# Pairing a minibinder with a polar strand of a lipocalin-like protein

How does a binder grip a surface made mostly of serine, threonine, arginine and amide side chains? Water already suits such groups, so every hydrogen bond to a partner has to pay for one given up to solvent. That was the problem posed by this site on a lipocalin-like domain-containing protein.

The target sequence: MTRPTAWRYMLCAAGLLACFPLVAQSPQEQDMTQIHITMSGTPGAEFSAHWRVTHEDETTEHVEESGTVPAEYTFTGTELEGTVKLLSDNERLEVDIQKGSNRSRSSTQGAGGTLTLMIR

The starting minibinder, 81 residues long: DEYDDVPFNFHEIEQDGKIVYRLNIYLPDSTLYLEFDENGKSLNAKAKVGDKEEPLSIRVSKIGDPPELVKEVLREYEKLL

Folding the sequences together gives this model.
């Protein structure tokens, strides 16, 4: 007499129903919270960037200590603040930030300029 | 050419259907802070010399390529000095 192992299989199947894929559901389908950043200008120009992204009252920081043009970043958030420093001599750095219909295009030239950026 | 290597920061900010241009020009003894509307009229423009800030009124012909804009601003600034 054996307790049917089918019950154990059903429990395993129920475990599969914990359907972890639902967890990954890009609950973040909010295009309004996608912030796209493009770094352009003199190819190979070196920069450092510090991005502070606010989403649902939480701030996340991302630090790029040694970036080179061209580069792209994408964040999820409602507000971004950034500090970008051009590390290459006498080159040009351009930063394009877009969130929904809002856009900030910035450029710096000369003495290792520092850009302070914001989009909300 | 004249003013070719002047350091500057330029921003074109489009938010809520409005565009504002901001220009900072870093000179040896002063910094110029300018905002422009889309017609090239300065808004809230000033020169900071040491700890003093002095208002400016500058109009440029158009908001074009930033290095050329800087040159036009500096030529107009010289007229005020």
């Amino acid at each position: 007499m054996t307790r049917p192992t089918a019950w154990r299989y059903m429990l395993c199947a129920a475990g599969l129903l914990a359907c972890f894929p639902l967890v990954a559901q890009s609950p973040q389908e909010q295009d309004m919270t996608q912030i796209h950043i493009t770094m352009s200008g003199t190819p190979g120009a070196e920069f450092s960037a510090h991005w502070r992204v606010t989403h649902e009252d939480e701030t996340t920081e991302h630090v790029e200590e040694s970036g080179t043009v061209p580069a792209e970043y994408t964040f999820t958030g409602t507000e971004l603040e950034g500090t970008v420093k051009l590390l290459s001599d006498n080159e040009r750095l351009e930063v394009d930030i877009q969130k929904g219909s809002n856009r900030s295009r910035s450029s710096t030239q000369g003495a290792g300029g520092t850009l302070t950026l914001m989009i909300r | 050419d004249e003013y070719d290597d002047v350091p500057f920061n330029f921003h074109e900010i489009e938010q809520d259907g409005k565009i504002v241009y901001r220009l900072n020009i870093y000179l040896p003894d002063s910094t110029l802070y300018l905002e422009f509307d889309e017609n090239g009229k300065s808004l809230n423009a000033k020169a900071k010399v040491g700890d003093k800030e002095e208002p400016l009124s500058i109009r440029v012909s158009k908001i074009g390529d930033p290095p050329e804009l800087v040159k036009e601003v500096l030529r107009e600034y010289e007229k005020l000095l």

At the outset, the binder's first strand lay alongside a target strand. Its Phe8, Phe10, Glu12 and Glu14 paired, backbone to backbone, with the target's Gln109, Ser107, Arg105 and Arg103, respectively. Each trial edited the best binder so far, which I'll call the template. All structures and outcomes here were computed, and none was measured in an experiment.

## 1. H11Y + E12Y + I13Y + Q15S

Let's begin on that first strand. His11 hydrogen-bonded to and lay against target Ser106, and Glu12 formed a salt bridge with target Arg105. Ile13 grazed target Arg103 and Ser104, while Gln15 rested on target Asn102.

Predicted binding was far weaker, and the binder could no longer be placed reliably. Losing the salt bridge may have contributed, but four simultaneous edits left the cause open.

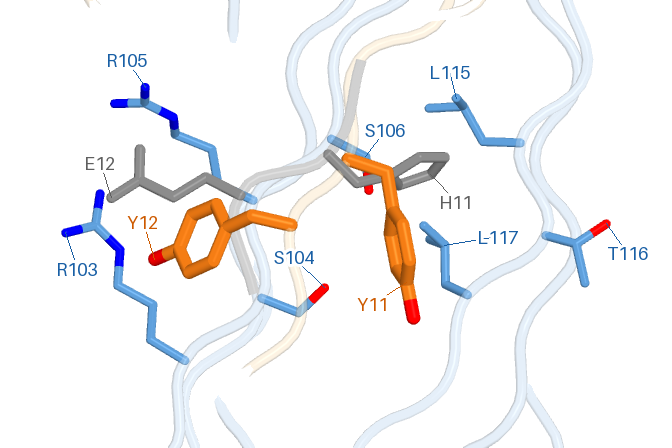
H11Y and E12Y near target Arg105, Ser106 and Leu115, with old side chains in gray, new ones in orange and target residues in blue. In every panel, a dashed line is a polar contact in that particular model; the text counts only contacts that most of the models share.

## 2. V6M + F10E

Val6, in a binder loop, only brushed target Gln109, and Phe10 held target Ser107 through its backbone.

This variant was a poorer predicted binder. Met6 still brushed Gln109, and Glu10 kept the pairing and even added a hydrogen bond to Ser107. Perhaps that bond could not repay the cost of drawing a carboxylate partly out of water.

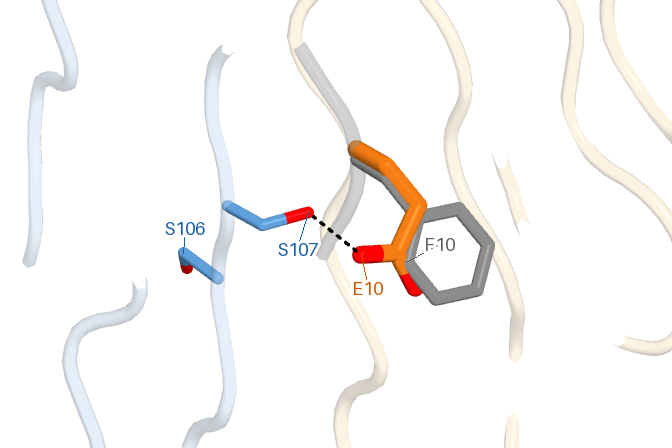
F10E beside target Ser106 and Ser107.

## 3. N9D + F10P + E12R + P67A

Asn9 hydrogen-bonded to target Thr108 and the backbone of Thr114, and leaned on Leu115. Phe10 paired with target Ser107, Glu12 bridged to target Arg105, and Pro67, in the binder's helix, grazed target Gln109.

Predicted affinity was much lower, with no dependable bound arrangement. Two suspects stood out: proline lacks the backbone NH used in strand pairing, and Arg12 would bring a positive charge toward target Arg105.

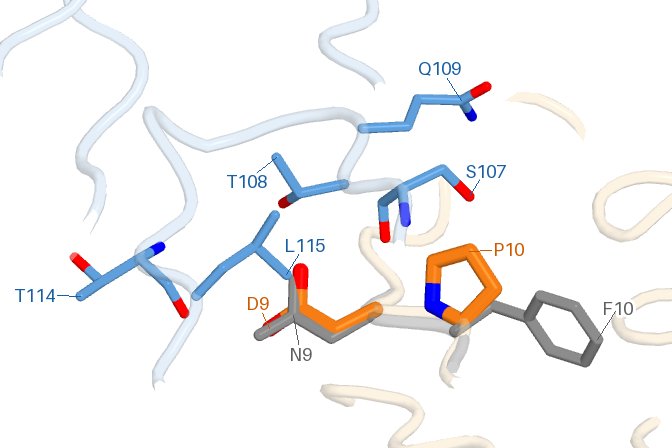
N9D and F10P, with the variant laid onto the earlier design's pose, near target Ser107, Thr108, Thr114 and Leu115.

## 4. E12L + P66I

Besides its salt bridge, Glu12 lay against target Arg105 and paired with its backbone. Pro66, in the helix, made only glancing contact with target Ser107.

The edits were predicted to destabilize the complex severely, and the binder's position became uncertain. Leucine cannot answer arginine's charge, a plausible cause, although the helix edit may have mattered too.

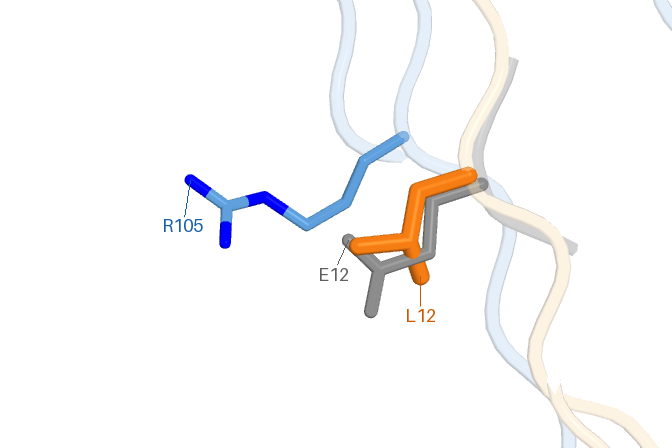
E12L opposite target Arg105.

## 5. N9D + E12S

These edits changed the amide that linked target Thr108 and Thr114, and the carboxylate that met target Arg105.

Predicted binding was reduced. Asp9 kept its contacts with target Thr108 and Leu115 but lost the bond to the Thr114 backbone, probably because aspartate has no side-chain donor. Ser12 retained only the backbone pairing. Either loss could have explained the result.

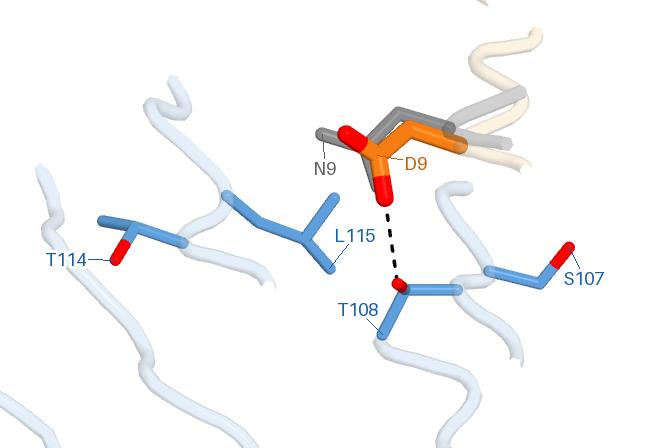
N9D among target Ser107, Thr108, Thr114 and Leu115.

## 6. D65T + P67Q

Now consider the start of the binder's helix. Asp65, in the adjoining loop, had no lasting contact with the target, and Pro67 just reached target Gln109.

Predicted binding was stronger, and this variant became the template. Thr65 stayed clear of the target and Gln67 only grazed Gln109, so the contacts did not explain the gain.

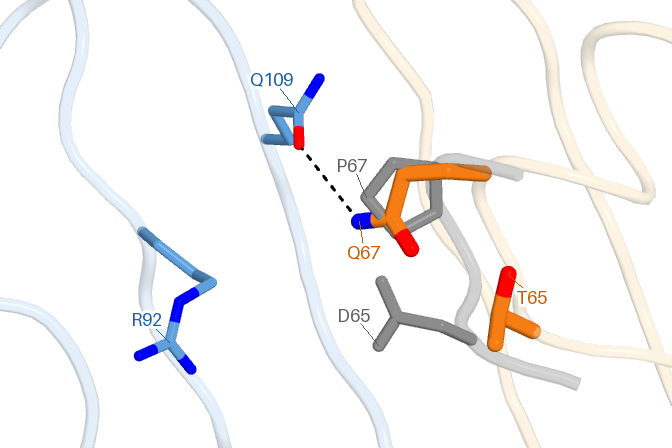
P67Q and D65T with target Arg92 and Gln109.

## 7. E2P + E35K + F36Y + G40A

Glu2 and Gly40 sat in binder loops, and Glu35 and Phe36 in its third strand. None engaged the target consistently.

The result was a better predicted binder, and all four edits were carried forward. The new residues made no persistent target contacts either. Proline and alanine might have stiffened the loops, but that was only an inference.

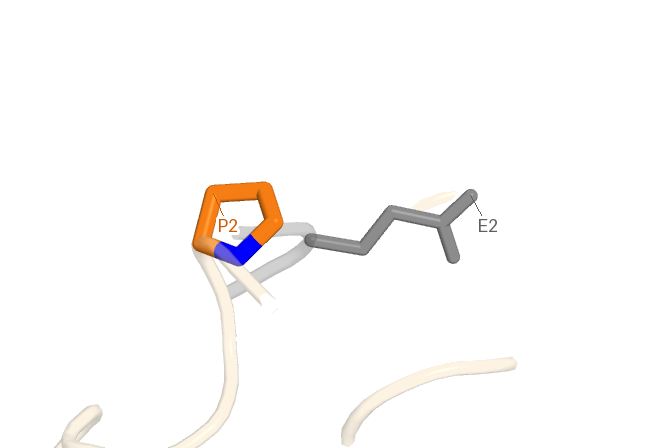
E2P, with no target residue close enough to be drawn.

## 8. F8N + Q67K

Both positions met target Gln109. Phe8 paired with its backbone and lay against it, and in the current template Gln67 hydrogen-bonded to it.

Predicted affinity was higher, so both edits joined the template. Asn8 kept only the backbone pairing, and Lys67 had no stable target contact. The contacts offered no explanation, since some were lost and none gained here; possibly a small polar residue suited these surroundings better than a ring.

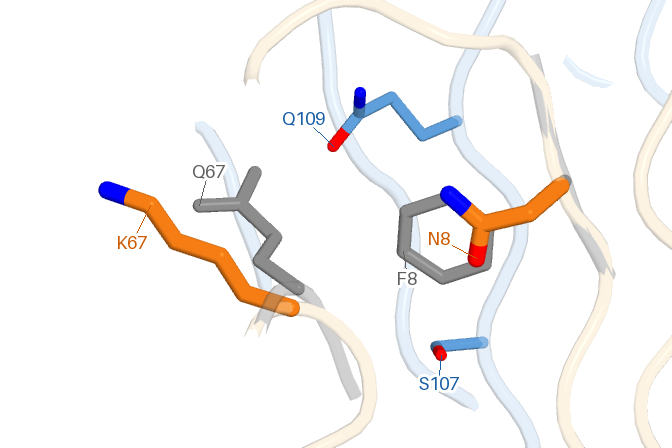
F8N and Q67K near target Ser107 and Gln109.

## 9. F10I + E14D

Phe10 and Glu14 made backbone hydrogen bonds with target Ser107 and Arg103, respectively. One edit preserved hydrophobic character, and the other preserved charge.

Predicted binding was greatly reduced. Both backbone pairings survived, leaving the drop unexplained by contacts. Aspartate's poor fit to strands, or a need for a ring at position 10, could have been responsible.

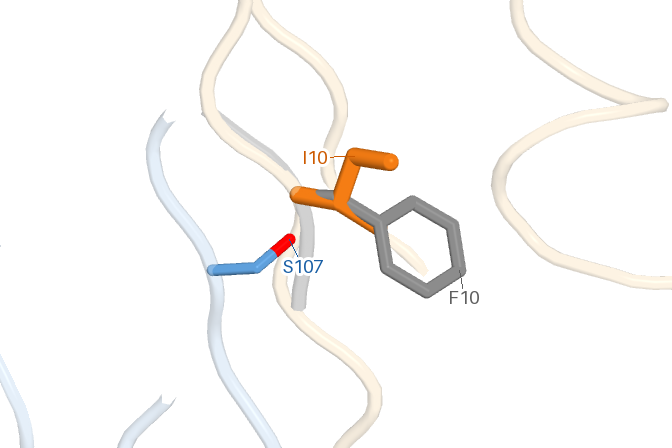
F10I beside target Ser107.

## 10. D1E + N8Y + F10Y + P66S

Asp1 had no regular target partner, while Asn8 and Phe10 paired with target Gln109 and Ser107. Pro66 lightly touched target Arg92 and Ser107.

Predicted binding came out weaker. Yet Tyr8 added packing against Gln109 and a backbone hydrogen bond to target Thr108, Tyr10 kept its pairing, and Ser66 hydrogen-bonded to Ser107. The extra contacts may have carried a cost, such as accommodating a ring at position 8 again.

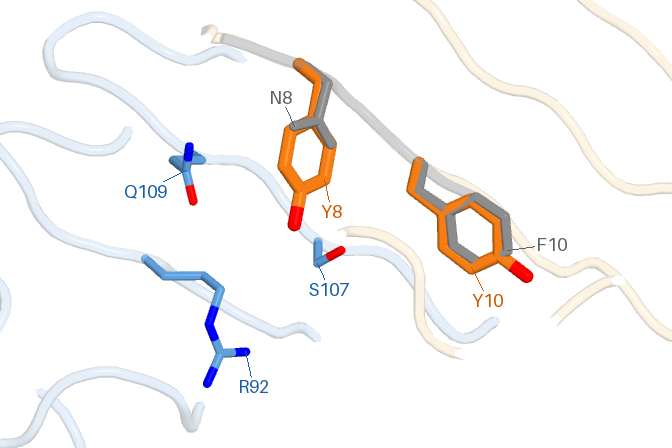
N8Y and F10Y with target Arg92, Ser107 and Gln109.

## 11. N8Y + Y36F

Asn8, the backbone partner of target Gln109, again became tyrosine. Tyr36, which lay away from the interface, reverted to phenylalanine.

This was a far poorer predicted binder. Tyr8 made the same added contacts as before, and Phe36 made none that lasted. Together with trials 8 and 10, this suggested that position 8 preferred asparagine to an aromatic residue, though it was never edited alone.

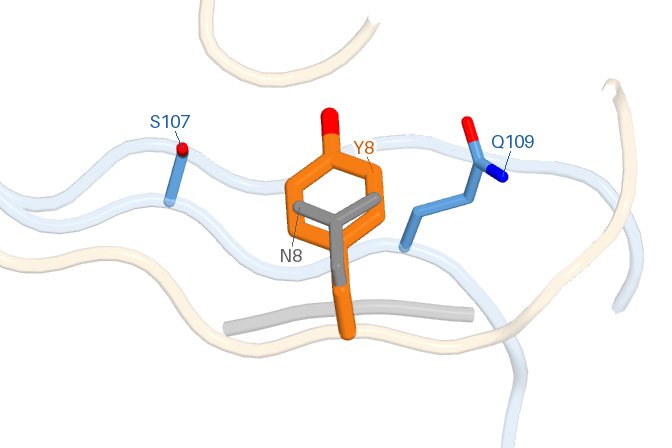
N8Y next to target Ser107 and Gln109.

## 12. V6A + N9Y

In this template, the backbone of Val6 hydrogen-bonded to target Gln109. Asn9 still linked target Thr108 and Thr114 while resting on Leu115.

The pair was predicted to destabilize the complex strongly. Tyr9 lay against Leu115 but made neither hydrogen bond. The binder shifted, and its Asp4 and Ala6 lost their backbone bonds to Gln109. The large ring probably could not fit where the small amide had.

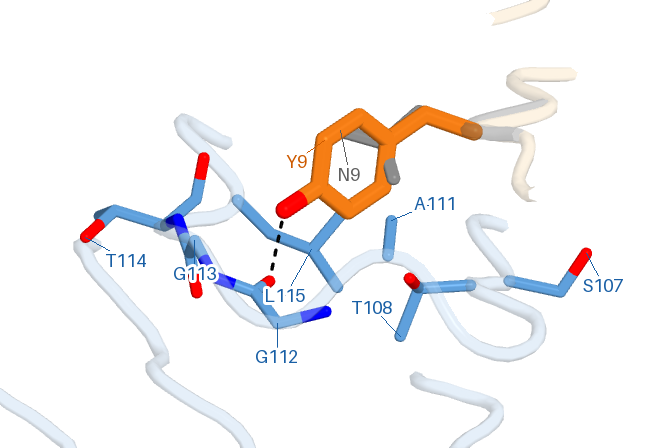
N9Y amid target Thr108, Thr114, Leu115 and their neighbours.

## 13. V49I + E54S

Val49 and Glu54 belonged to the binder's fourth and fifth strands, and neither had a sustained target contact.

Predicted binding was essentially unchanged, and the template was retained. The replacements also stayed out of the interface, which probably explained their tolerance.

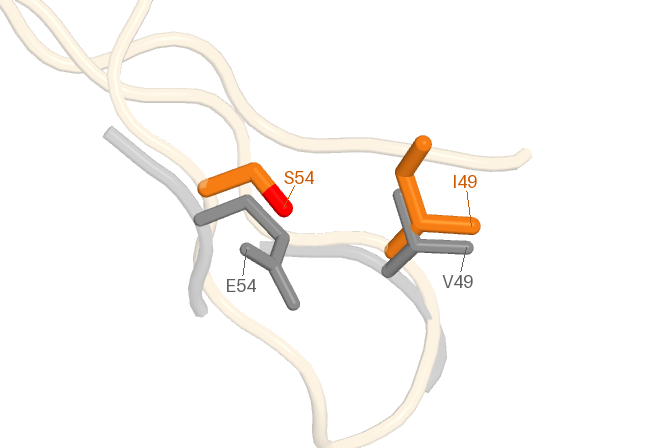
V49I and E54S, with no target residue near enough to appear.

## 14. F10Y + H11Y + I13T + E14S

Back on the first strand, Phe10 and Glu14 paired with target Ser107 and Arg103. His11 bonded to target Ser106, and Ile13 skimmed target Arg103 and Ser104.

Predicted affinity stayed about level, so the edits were not adopted. The backbone pairings held, and Thr13 remained peripheral. Tyr11 left Ser106 to lie against target Leu115 and Leu117 and hydrogen-bond to the Thr116 backbone, perhaps an even trade. Evidently, H11Y need not cause the disruption seen in trial 1.

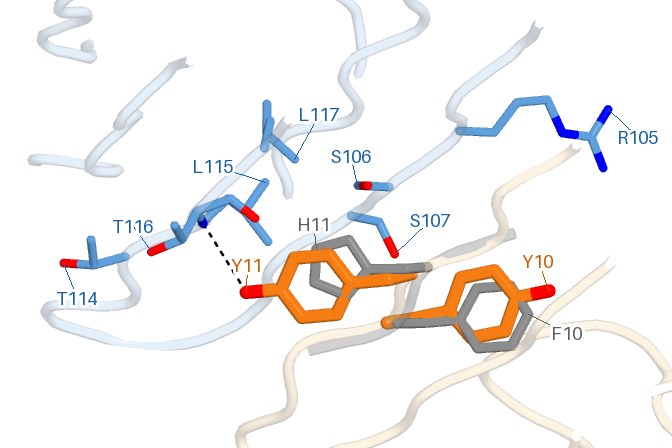
H11Y and F10Y near target Ser106, Ser107, Leu115, Thr116 and Leu117.

## 15. D4N + N9M + E14F + D16H

Asp4, Glu14 and Asp16 used their backbones to bond with target Gln109, Arg103 and Asn102, respectively. Asn9 reached target Thr108, Thr114 and Leu115.

Predicted binding was much weaker. Those backbone bonds all persisted, but Met9 kept only the contact with Leu115. The lost amide hydrogen bonds were therefore the likeliest cause, although the other edits could have contributed.

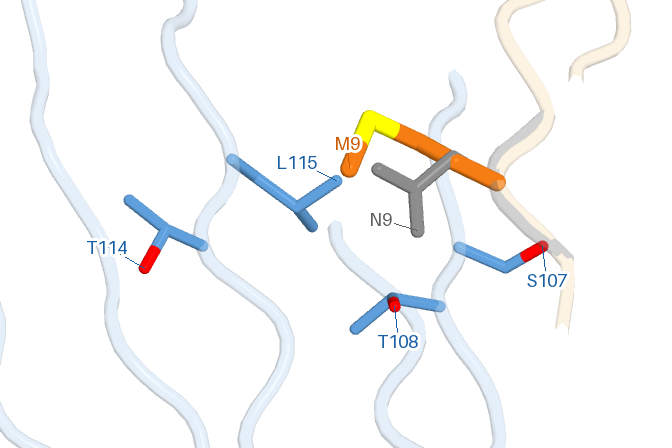
N9M, with the old binder laid onto the new pose, near target Thr108, Thr114 and Leu115.

## 16. N9L + Q15G

Leucine replaced the similarly shaped Asn9, the hydrogen-bonding partner of target Thr108 and Thr114. Glycine replaced Gln15, which rested on target Asn102.

Predicted affinity was far lower. Leu9 nestled against target Thr108 and Leu115 without hydrogen bonding. Gly15 scarcely reached target Ser101 and Asn102, and binder Asp16 lost its backbone bond to Asn102. Shape alone may have been insufficient at position 9, and glycine may have loosened the strand's end.

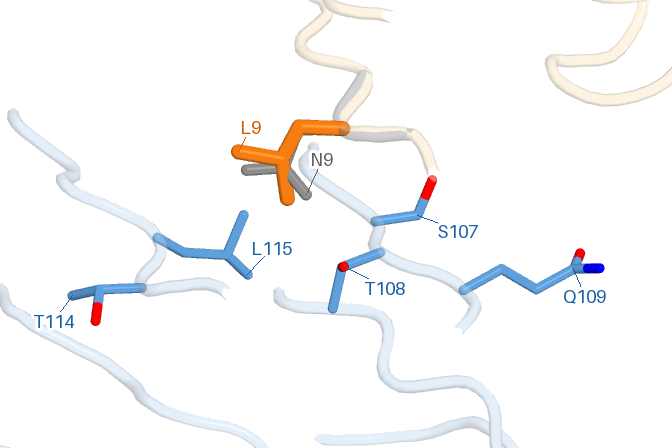
N9L beside target Thr108, Thr114 and Leu115.

## The best design and what the predictions favored

The best design came from trial 8 and was a far better predicted binder than the start, with a confidently modelled interface. It carried E2P + F8N + E35K + F36Y + G40A + D65T + P67K.

Its sequence: DPYDDVPNNFHEIEQDGKIVYRLNIYLPDSTLYLKYDENAKSLNAKAKVGDKEEPLSIRVSKIGTPKELVKEVLREYEKLL

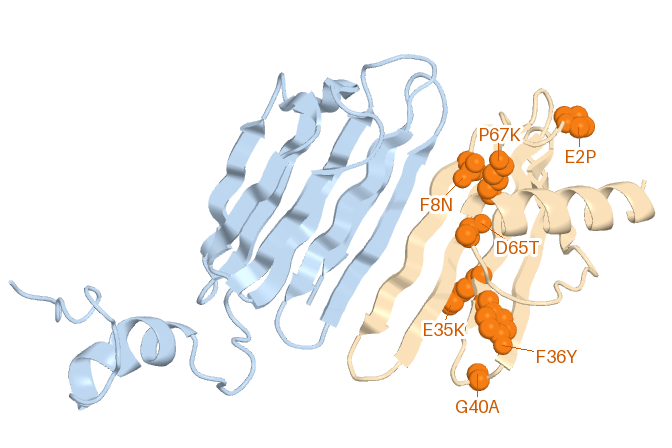
The whole final complex, with the target in pale blue, the binder in pale orange and side chains that differ from the start as orange spheres.

So what did this target want? The predictions favored a binder strand whose positions 8, 10, 12 and 14 paired with target Gln109, Ser107, Arg105 and Arg103. Loop backbones secured the ends, with binder Asp4 and Val6 bonding to target Gln109, and Asp16 to target Asn102.

Among binder side chains, the strongest cases were Asn9, a small amide linking target Thr108 and Thr114, and Glu12, an acid facing target Arg105. Every variant that replaced either had weaker predicted binding, though always with other edits present. More tentatively, the predictions favored asparagine at 8, an aromatic ring at 10, histidine or tyrosine at 11, and glutamine at 15.

They argued against proline or glycine in the pairing strand, hydrophobic or bulky residues at 9, and removing the negative charge at 12. They also cautioned against adding contacts for their own sake: the predicted gains came from edits at the edge of the interface or away from it, with its polar centre left intact.